The binder, a nanobody, covered a largely nonpolar surface of a bacterial rhodanese domain-containing protein. Strands bearing valine, leucine and tyrosine side chains formed much of this site, a helix added a tryptophan, and neighbouring loops offered prolines and a few hydrogen-bonding groups.

Target sequence: MRSILDAKTPVAVVDARTAQYDDGKRISGAISLPADSSTEAIEKALPDKNQLVVTYCSNLKCPASKILSEKLIEMGYKNVLKYPDGLEGWLQAGQPAAEASKPM

Starting nanobody: QVQLQESGGGLVQAGGSLRLSCAASGSISSIGFMGWYRQAPGKQREFVAISIFGETNEAGSVKGRFTISRDNAKNTVYLQMNSLEPEDTAVYYCNVYWDGTNYWGQGTQVTVSA

This is the structural model for those sequences.
Amino acid sequence: MRSILDAKTPVAVVDARTAQYDDGKRISGAISLPADSSTEAIEKALPDKNQLVVTYCSNLKCPASKILSEKLIEMGYKNVLKYPDGLEGWLQAGQPAAEASKPM
Amino acid sequence: QVQLQESGGGLVQAGGSLRLSCAASGSISSIGFMGWYRQAPGKQREFVAISIFGETNEAGSVKGRFTISRDNAKNTVYLQMNSLEPEDTAVYYCNVYWDGTNYWGQGTQVTVSA
Repeated sequence: MRSILDAKTPVAVVDARTAQYDDGKRISGAISLPADSSTEAIEKALPDKNQLVVTYCSNLKCPASKILSEKLIEMGYKNVLKYPDGLEGWLQAGQPAAEASKPM
Repeated sequence: QVQLQESGGGLVQAGGSLRLSCAASGSISSIGFMGWYRQAPGKQREFVAISIFGETNEAGSVKGRFTISRDNAKNTVYLQMNSLEPEDTAVYYCNVYWDGTNYWGQGTQVTVSA
């Protein structure tokens, strides 16, 4: 019997862009978790500190991904990987992205 | 769709090494997210290692002992496991995250004897 504490997904891909830089386009399956989020918002979005978390933002020059990744590590998240090429690098590599709203 | 086939598992003495392989096939060109998870009897599946193109991360419990790598020409990801301990005994699963969907292999057993 599966526990209600079972992890929902093997990886959480999180977009660290703050609202003014968030155009709604994301790595497919990613969720918004801005770098200026409160610890409460972070813990609600990422309740399992053992879950792999991948942070990204716009590109190599964007500091938000690093800021969020360092905050996650300080909060005790065990498996944090920063994807520094960001959304721009992801798109340049021809990888799948989604818009903020999409049909089912 | 993506199909995954793991290989390279087996029985090894503590302190030994194994190299796992996972070949991805299907209508795909390049996969950004490739990784490894494991599940020991009676435990939940846990993260072991991930590769996102040139970026890699290994779980703290295996860091320094396990190394993930990939061969993009073959759509294949590898897990080099050194200094194996009995606690590493588990079924190892290859994972691909593609277009919002997780794909899993059928698993390969790794057994580390004392």

All structures and effects described here were predicted by computation and judged at the interface, not measured. Residues are numbered sequentially along each chain, not by an antibody scheme.

In the starting design, the binder's CDR1 placed Phe33 against the target's Val13, Val54 and Trp90. CDR2 covered the target around Leu81 and Tyr83, CDR3 reached its Ser28 and Pro96, and framework aromatics met its Pro10 and Leu52. Each variant was made from the best design so far, called the parent, and all edits were to the binder.

## Variant 1: positions 100 and 102

Gly100 to Pro, together with Asn102 to Glu, was predicted to be very harmful. The glycine had grazed the target's Ser28 and Gly29, and the asparagine had rested against its Pro10. The variant could not be placed reliably on the target. Proline may have restricted CDR3, or the new charge may have been unwelcome, but the two effects could not be separated.

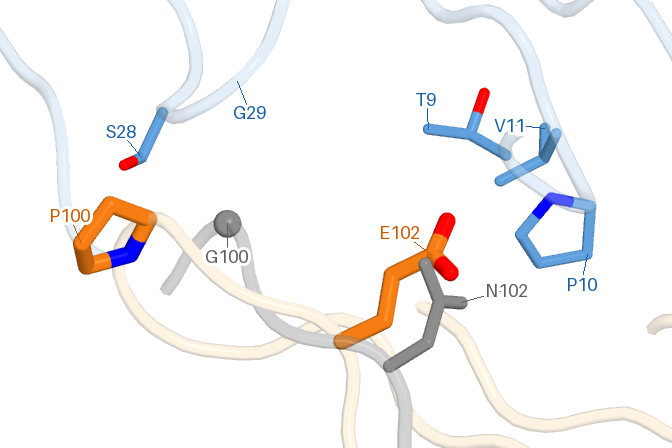
Gly100 to Pro and Asn102 to Glu, with old side chains gray, new ones orange, and target residues including Pro10, Ser28 and Gly29 blue. Here and below, any dashes link polar atoms that lie close in one sampled model; the text follows the consensus of the predictions, so the two can differ.

## Variant 2: position 99

Asp99 to Ile was expected to hurt. The aspartate had hydrogen-bonded to the target's Ser28 and lain against its Pro96, whereas isoleucine only brushed both. A hydrocarbon side chain cannot accept a hydrogen bond, which probably explained the setback. Farther away, the binder's Asn57 also lost its bond to the backbone of target Val80.

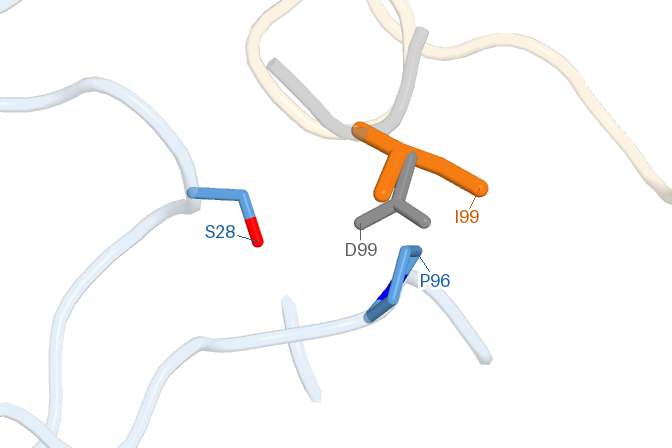
Asp99 to Ile beside the target's Ser28 and Pro96.

## Variant 3: positions 52 and 97

The pairing of Ile52 to Val with Tyr97 to Met was predicted to be helpful. Valine, one carbon smaller, kept isoleucine's contacts with the target's Val54, Leu81 and Tyr83. Tyrosine had leaned on the target's Val11 and Val13 and hydrogen-bonded to its Ser28 backbone, while methionine only skimmed all three. Meanwhile the binder's Phe33 reached target Ile27.

Slimmer side chains may have let the surfaces settle together, although the contacts did not clearly explain the gain. Both edits passed into the new parent.

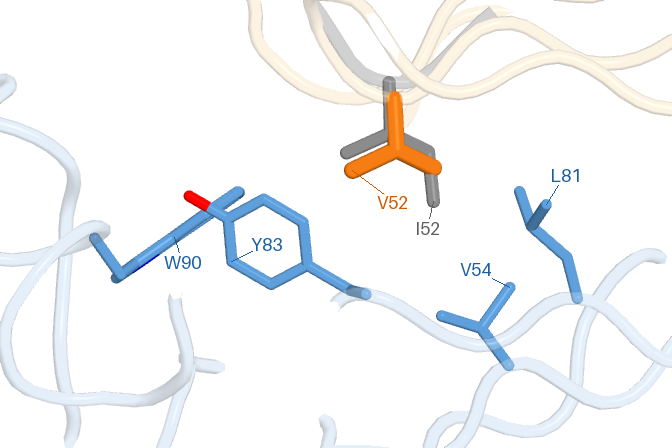
Ile52 to Val among the target's Val54, Leu81, Tyr83 and Trp90.

## Variant 4: positions 33 and 56

Phe33 to Thr with Thr56 to Ser was expected to hurt badly. The phenyl ring had nestled among the target's Val13, Ile27, Val54 and Trp90, while the binder's Thr56 had scarcely reached target Leu81. No dependable complex emerged. Loss of the ring was the likelier cause, since threonine is too small to fill that nonpolar space, but neither edit was tried alone.

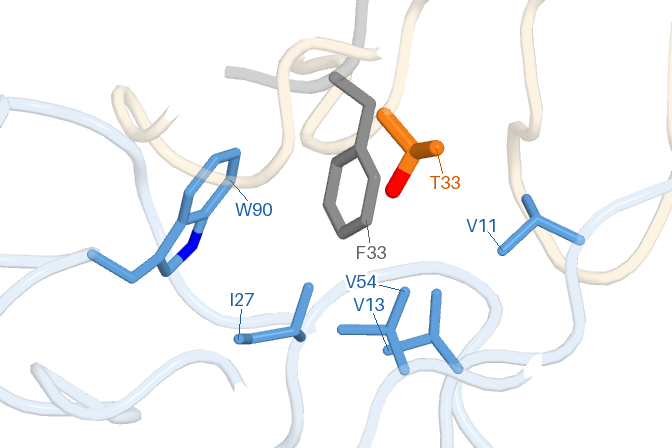
Phe33 to Thr with the target's Val13, Ile27, Val54 and Trp90.

## Variant 5: positions 52 and 57

Changing Val52 to Phe and Asn57 to Gln was predicted to be strongly harmful. Phenylalanine retained the target's Val54 and Tyr83 but traded its Leu81 for Trp90. Glutamine stayed against target Leu81 without asparagine's hydrogen bond to the Val80 backbone, and the binder's Phe33 left target Ile27. The ring may have been too bulky for the space valine occupied, though the longer amide could have contributed.

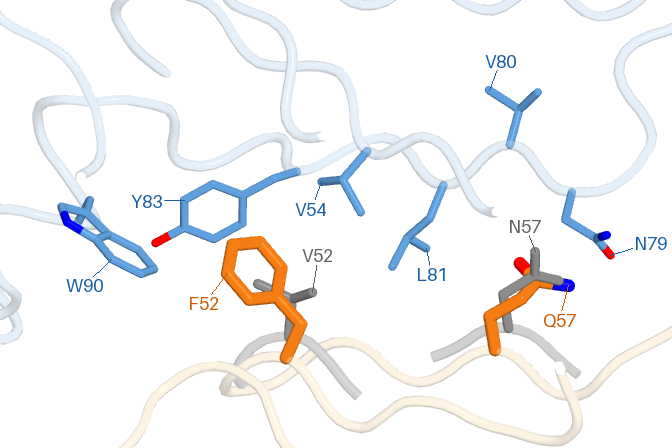
Val52 to Phe and Asn57 to Gln near the target's Val54, Val80, Leu81, Tyr83 and Trp90.

## Variant 6: positions 33 and 100

Phe33 to Asn, combined with Gly100 to Asn, was expected to hurt severely. The binder's position became too uncertain for new contacts to be read. A small polar amide would be a poor substitute for a ring among the target's Val13, Ile27, Val54 and Trp90. Replacing the glycine near target Ser28 and Gly29 may have added to the cost.

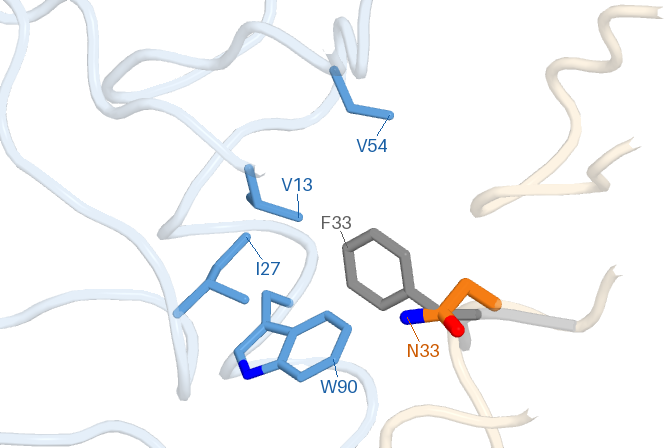
Phe33 to Asn amid the target's Val13, Ile27, Val54 and Trp90.

## Variant 7: position 50

The single edit Ile50 to Thr was predicted to be very harmful. Both side chains contacted the target's Leu52, and the only contact lost was between the binder's Phe33 and target Ile27, which hardly accounted for so large an effect. Threonine keeps isoleucine's branching but is shorter and carries a hydroxyl, so the penalty may have come from placing a polar group against leucine.

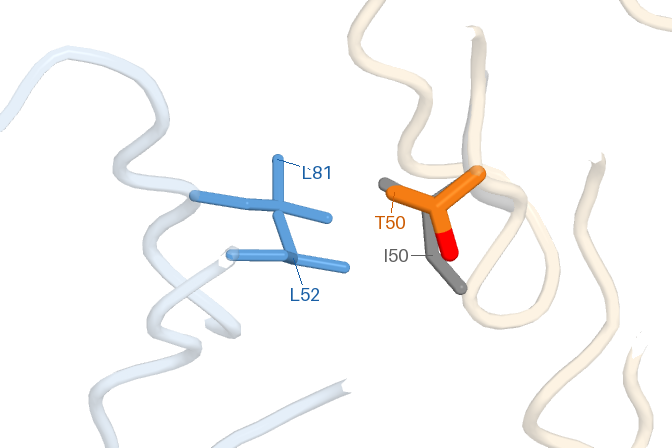
Ile50 to Thr next to the target's Leu52 and Leu81.

## Variant 8: positions 56 and 98

Together, Thr56 to Trp and Trp98 to Met were expected to hurt greatly. Where threonine had just reached the target's Leu81, tryptophan spread across that residue and its Val54, Lys82, Tyr83 and Pro84. Methionine gave up the old tryptophan's contact with target Pro96 and found no stable partner.

The binder's Phe47 and Glu58 gained target Leu81, and its Val52 gained target Trp90. However, its Ser30 lost a backbone hydrogen bond to target Gln95, and its Phe33 and Ile50 parted from target Ile27 and Leu52, respectively. The binder seemed to have shifted, acquiring contacts at the expense of its earlier fit.

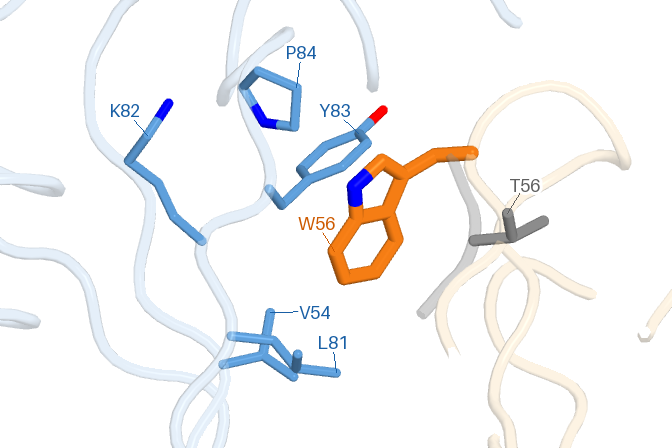
Thr56 to Trp, with the parent laid onto the new pose, near the target's Val54, Leu81, Lys82, Tyr83 and Pro84.

## Variant 9: position 52

Val52 to Ala was predicted to be harmful. Alanine lost the target's Val54 and kept only a faint touch on its Leu81 and Tyr83. The binder's Met97 gained target Val13, while its Phe33 lost target Ile27. Although the step from isoleucine to valine had been part of an improvement, a lone methyl group apparently left this space underfilled.

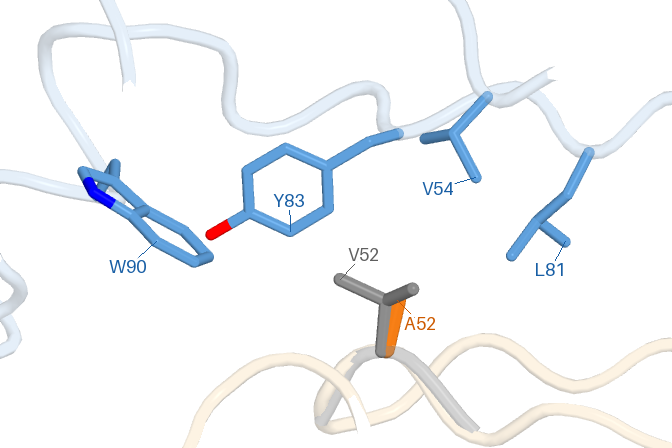
Val52 to Ala facing the target's Val54, Leu81, Tyr83 and Trp90.

## Variant 10: position 99

Asp99 to Pro was expected to hurt badly. The aspartate had engaged the target's Ser28 and Pro96, but the variant had no trustworthy placement. Like isoleucine, proline offers no side-chain partner for the serine. It also constrains the backbone and removes an amide hydrogen, which may explain why its penalty was larger.

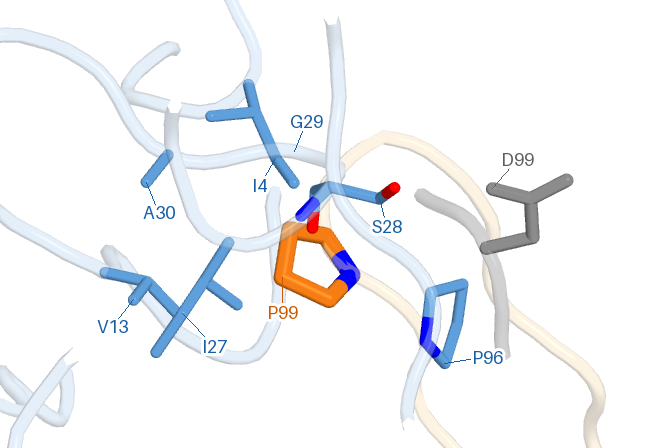
Asp99 to Pro, with the variant laid onto the parent's pose, near the target's Ile27, Ser28, Gly29 and Pro96.

## Variant 11: positions 59 and 102

A variant carrying Ala59 to Phe and Asn102 to Leu was predicted to be highly harmful. Alanine had lightly touched the target's Asn79, and asparagine had sat against its Pro10. With both made bulkier and more hydrophobic, the modelled binding arrangement became unreliable. Crowding was possible, but there were no dependable contacts to show which edit mattered.

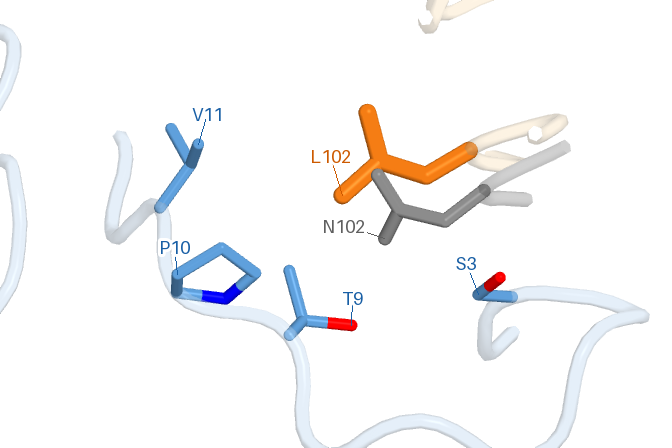
Asn102 to Leu by the target's Thr9, Pro10 and Val11.

## Variant 12: positions 30 and 102

Ser30 to Ile with Asn102 to His was expected to help. The hydrogen bond from binder position 30 to target Gln95 survived, as it used the backbone, and histidine preserved the contact with target Pro10. The binder's Phe33 exchanged target Ile27 for Val11, and its Met97 closed onto target Val13.

A flat imidazole may suit the face of a proline ring, but neither edit could be credited separately. This variant became the parent.

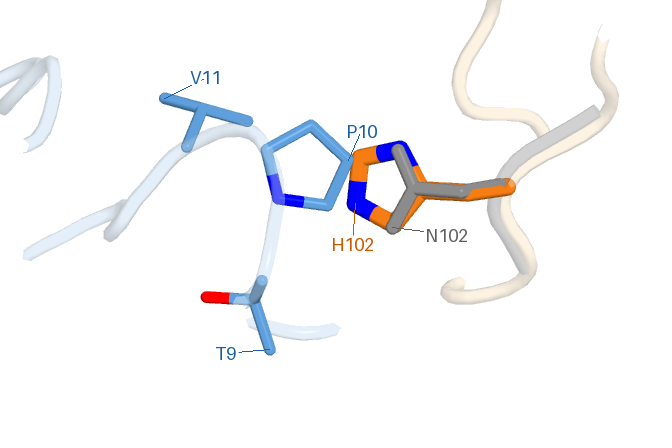
Asn102 to His alongside the target's Thr9, Pro10 and Val11.

## Variant 13: positions 95 and 100

Asn95 to Asp plus Gly100 to Pro was predicted to be very harmful. Aspartate loosened asparagine's contact with the target's Pro10. Proline pressed closer to target Ser28 than glycine had, yet the binder's Asp99 lost its hydrogen bond to that serine, and its Met97 lost target Val13. As in the earlier variant with this proline, a distorted CDR3 was plausible, but an added negative charge again complicated the reading.

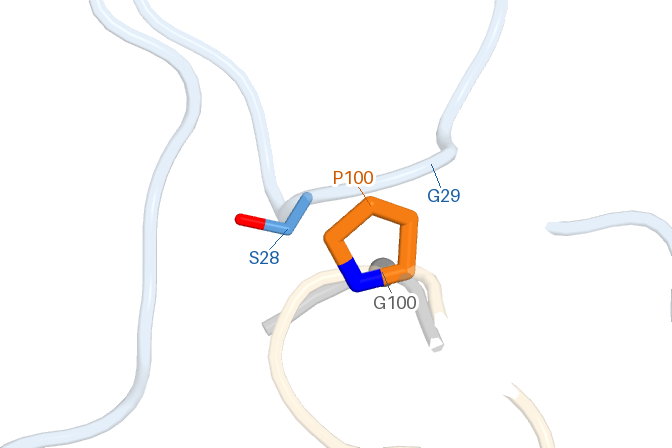
Gly100 to Pro opposite the target's Ser28 and Gly29.

## Variant 14: positions 32 and 50

The edits Gly32 to Arg and Ile50 to Ala were expected to hurt severely. Arginine lay along the target's Trp90 and Gln95 but lacked glycine's backbone hydrogen bond to the latter. Alanine still reached target Leu52. The binder's Phe33 lost target Val11, and its Phe53 lost target Trp90 and Ala93. Arginine may have displaced these rings, and the smaller side chain at position 50 may also have cost nonpolar coverage.

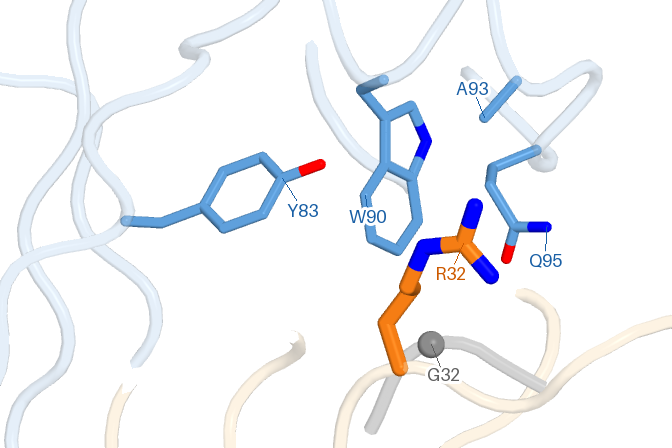
Gly32 to Arg near the target's Tyr83, Trp90, Ala93 and Gln95.

## Variant 15: positions 32 and 53

Gly32 to Asp, accompanied by Phe53 to Leu, was predicted to be strongly harmful. The backbone bond to target Gln95 again disappeared, and aspartate met target Trp90, a poor setting for a charge. Phenylalanine had spanned the target's Tyr83, Trp90, Ala93 and Gln95, whereas leucine kept only Tyr83. Contact with target Val11 passed from the binder's Phe33 to its Ile50. Either edit could have spoiled the fit beside the helix.

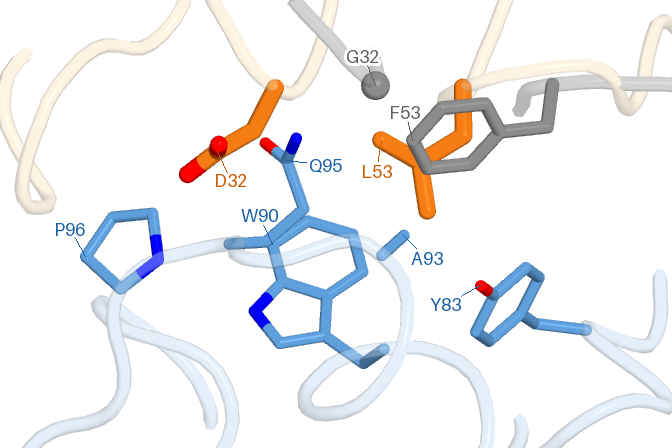
Gly32 to Asp and Phe53 to Leu with the target's Tyr83, Trp90, Ala93 and Gln95.

## Variant 16: position 100

On its own, Gly100 to Leu was expected to hurt. Leucine, like glycine, made only glancing contact with the target's Ser28 and Gly29. Elsewhere in CDR3, Asn95 lost target Pro10 and Met97 lost target Val13. This suggested that glycine mattered for the loop shape it allowed, since it can adopt backbone angles that are costly for other residues.

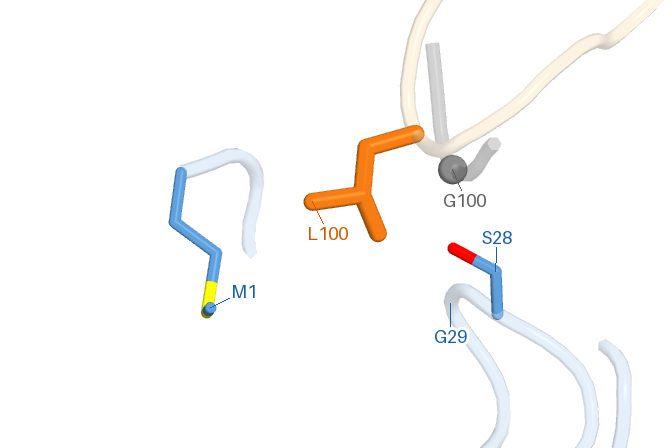
Gly100 to Leu with the target's Met1, Ser28 and Gly29.

## Variant 17: position 57

Asn57 to Met was predicted to be helpful. Asparagine had hydrogen-bonded to the backbone of the target's Val80 and touched its Leu81. Methionine surrendered the bond but stretched along target Asn79, Val80 and Leu81. The binder's Ile50 also gained target Val11, and its Glu55 gained target Tyr83. Broader contact from a flexible, nonpolar side chain apparently outweighed the hydrogen bond, and the edit was kept.

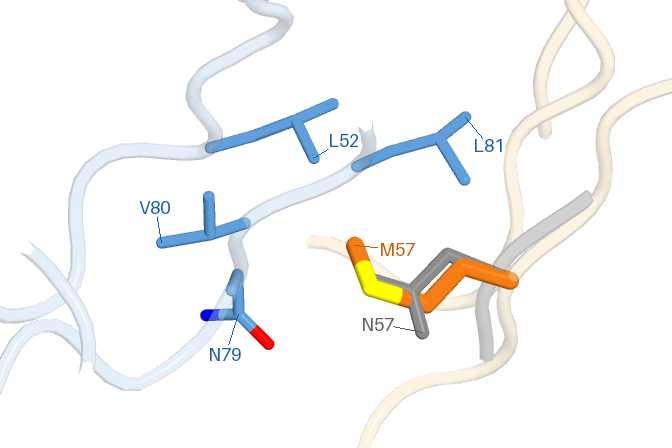
Asn57 to Met beside the target's Leu52, Asn79, Val80 and Leu81.

## The resulting design

The best design was variant 17, which carried Ser30 to Ile, Ile52 to Val, Asn57 to Met, Tyr97 to Met and Asn102 to His. It was predicted to be far better than the starting nanobody, and its interface was modelled with confidence.

Final sequence: QVQLQESGGGLVQAGGSLRLSCAASGSISIIGFMGWYRQAPGKQREFVAISVFGETMEAGSVKGRFTISRDNAKNTVYLQMNSLEPEDTAVYYCNVMWDGTHYWGQGTQVTVSA

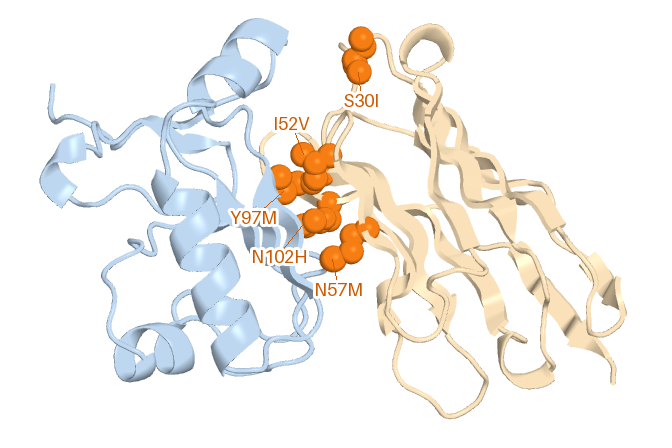
The whole final complex, with the target pale blue, the binder pale orange and the side chains that differ from the start as orange spheres.

## What the target wanted from a binder

The predictions favored a nonpolar centre with closely matched side-chain sizes. The binder's Phe33 covered the target's Val11, Val13, Val54 and Trp90, and its Phe53 bridged target Tyr83 and the helix. Beside these aromatic rings, the preferred binder residues were a hydrophobic isoleucine at 50, a compact valine at 52 and a long, pliable methionine at 57.

Around that centre, they favored the binder's Gly32 for its backbone bond to target Gln95, Asp99 as a partner for target Ser28, and a flexible Gly100 in CDR3. The binder's Trp98 rested on target Pro96, while its Tyr37, Asn95, His102 and Trp104 gathered around target Pro10. Its Ile30, Val52, Met97 and His102 arrived in paired edits, so their individual advantages over the starting residues remained uncertain.

The predictions disfavored variants with small polar residues at binder positions 33 or 50, alanine or phenylalanine at 52, or replacements for Gly32, Asp99 or Gly100, although several of these were seen only alongside another edit. Added bulk was a poor bargain when the surrounding fit was lost, even where it brought new contacts.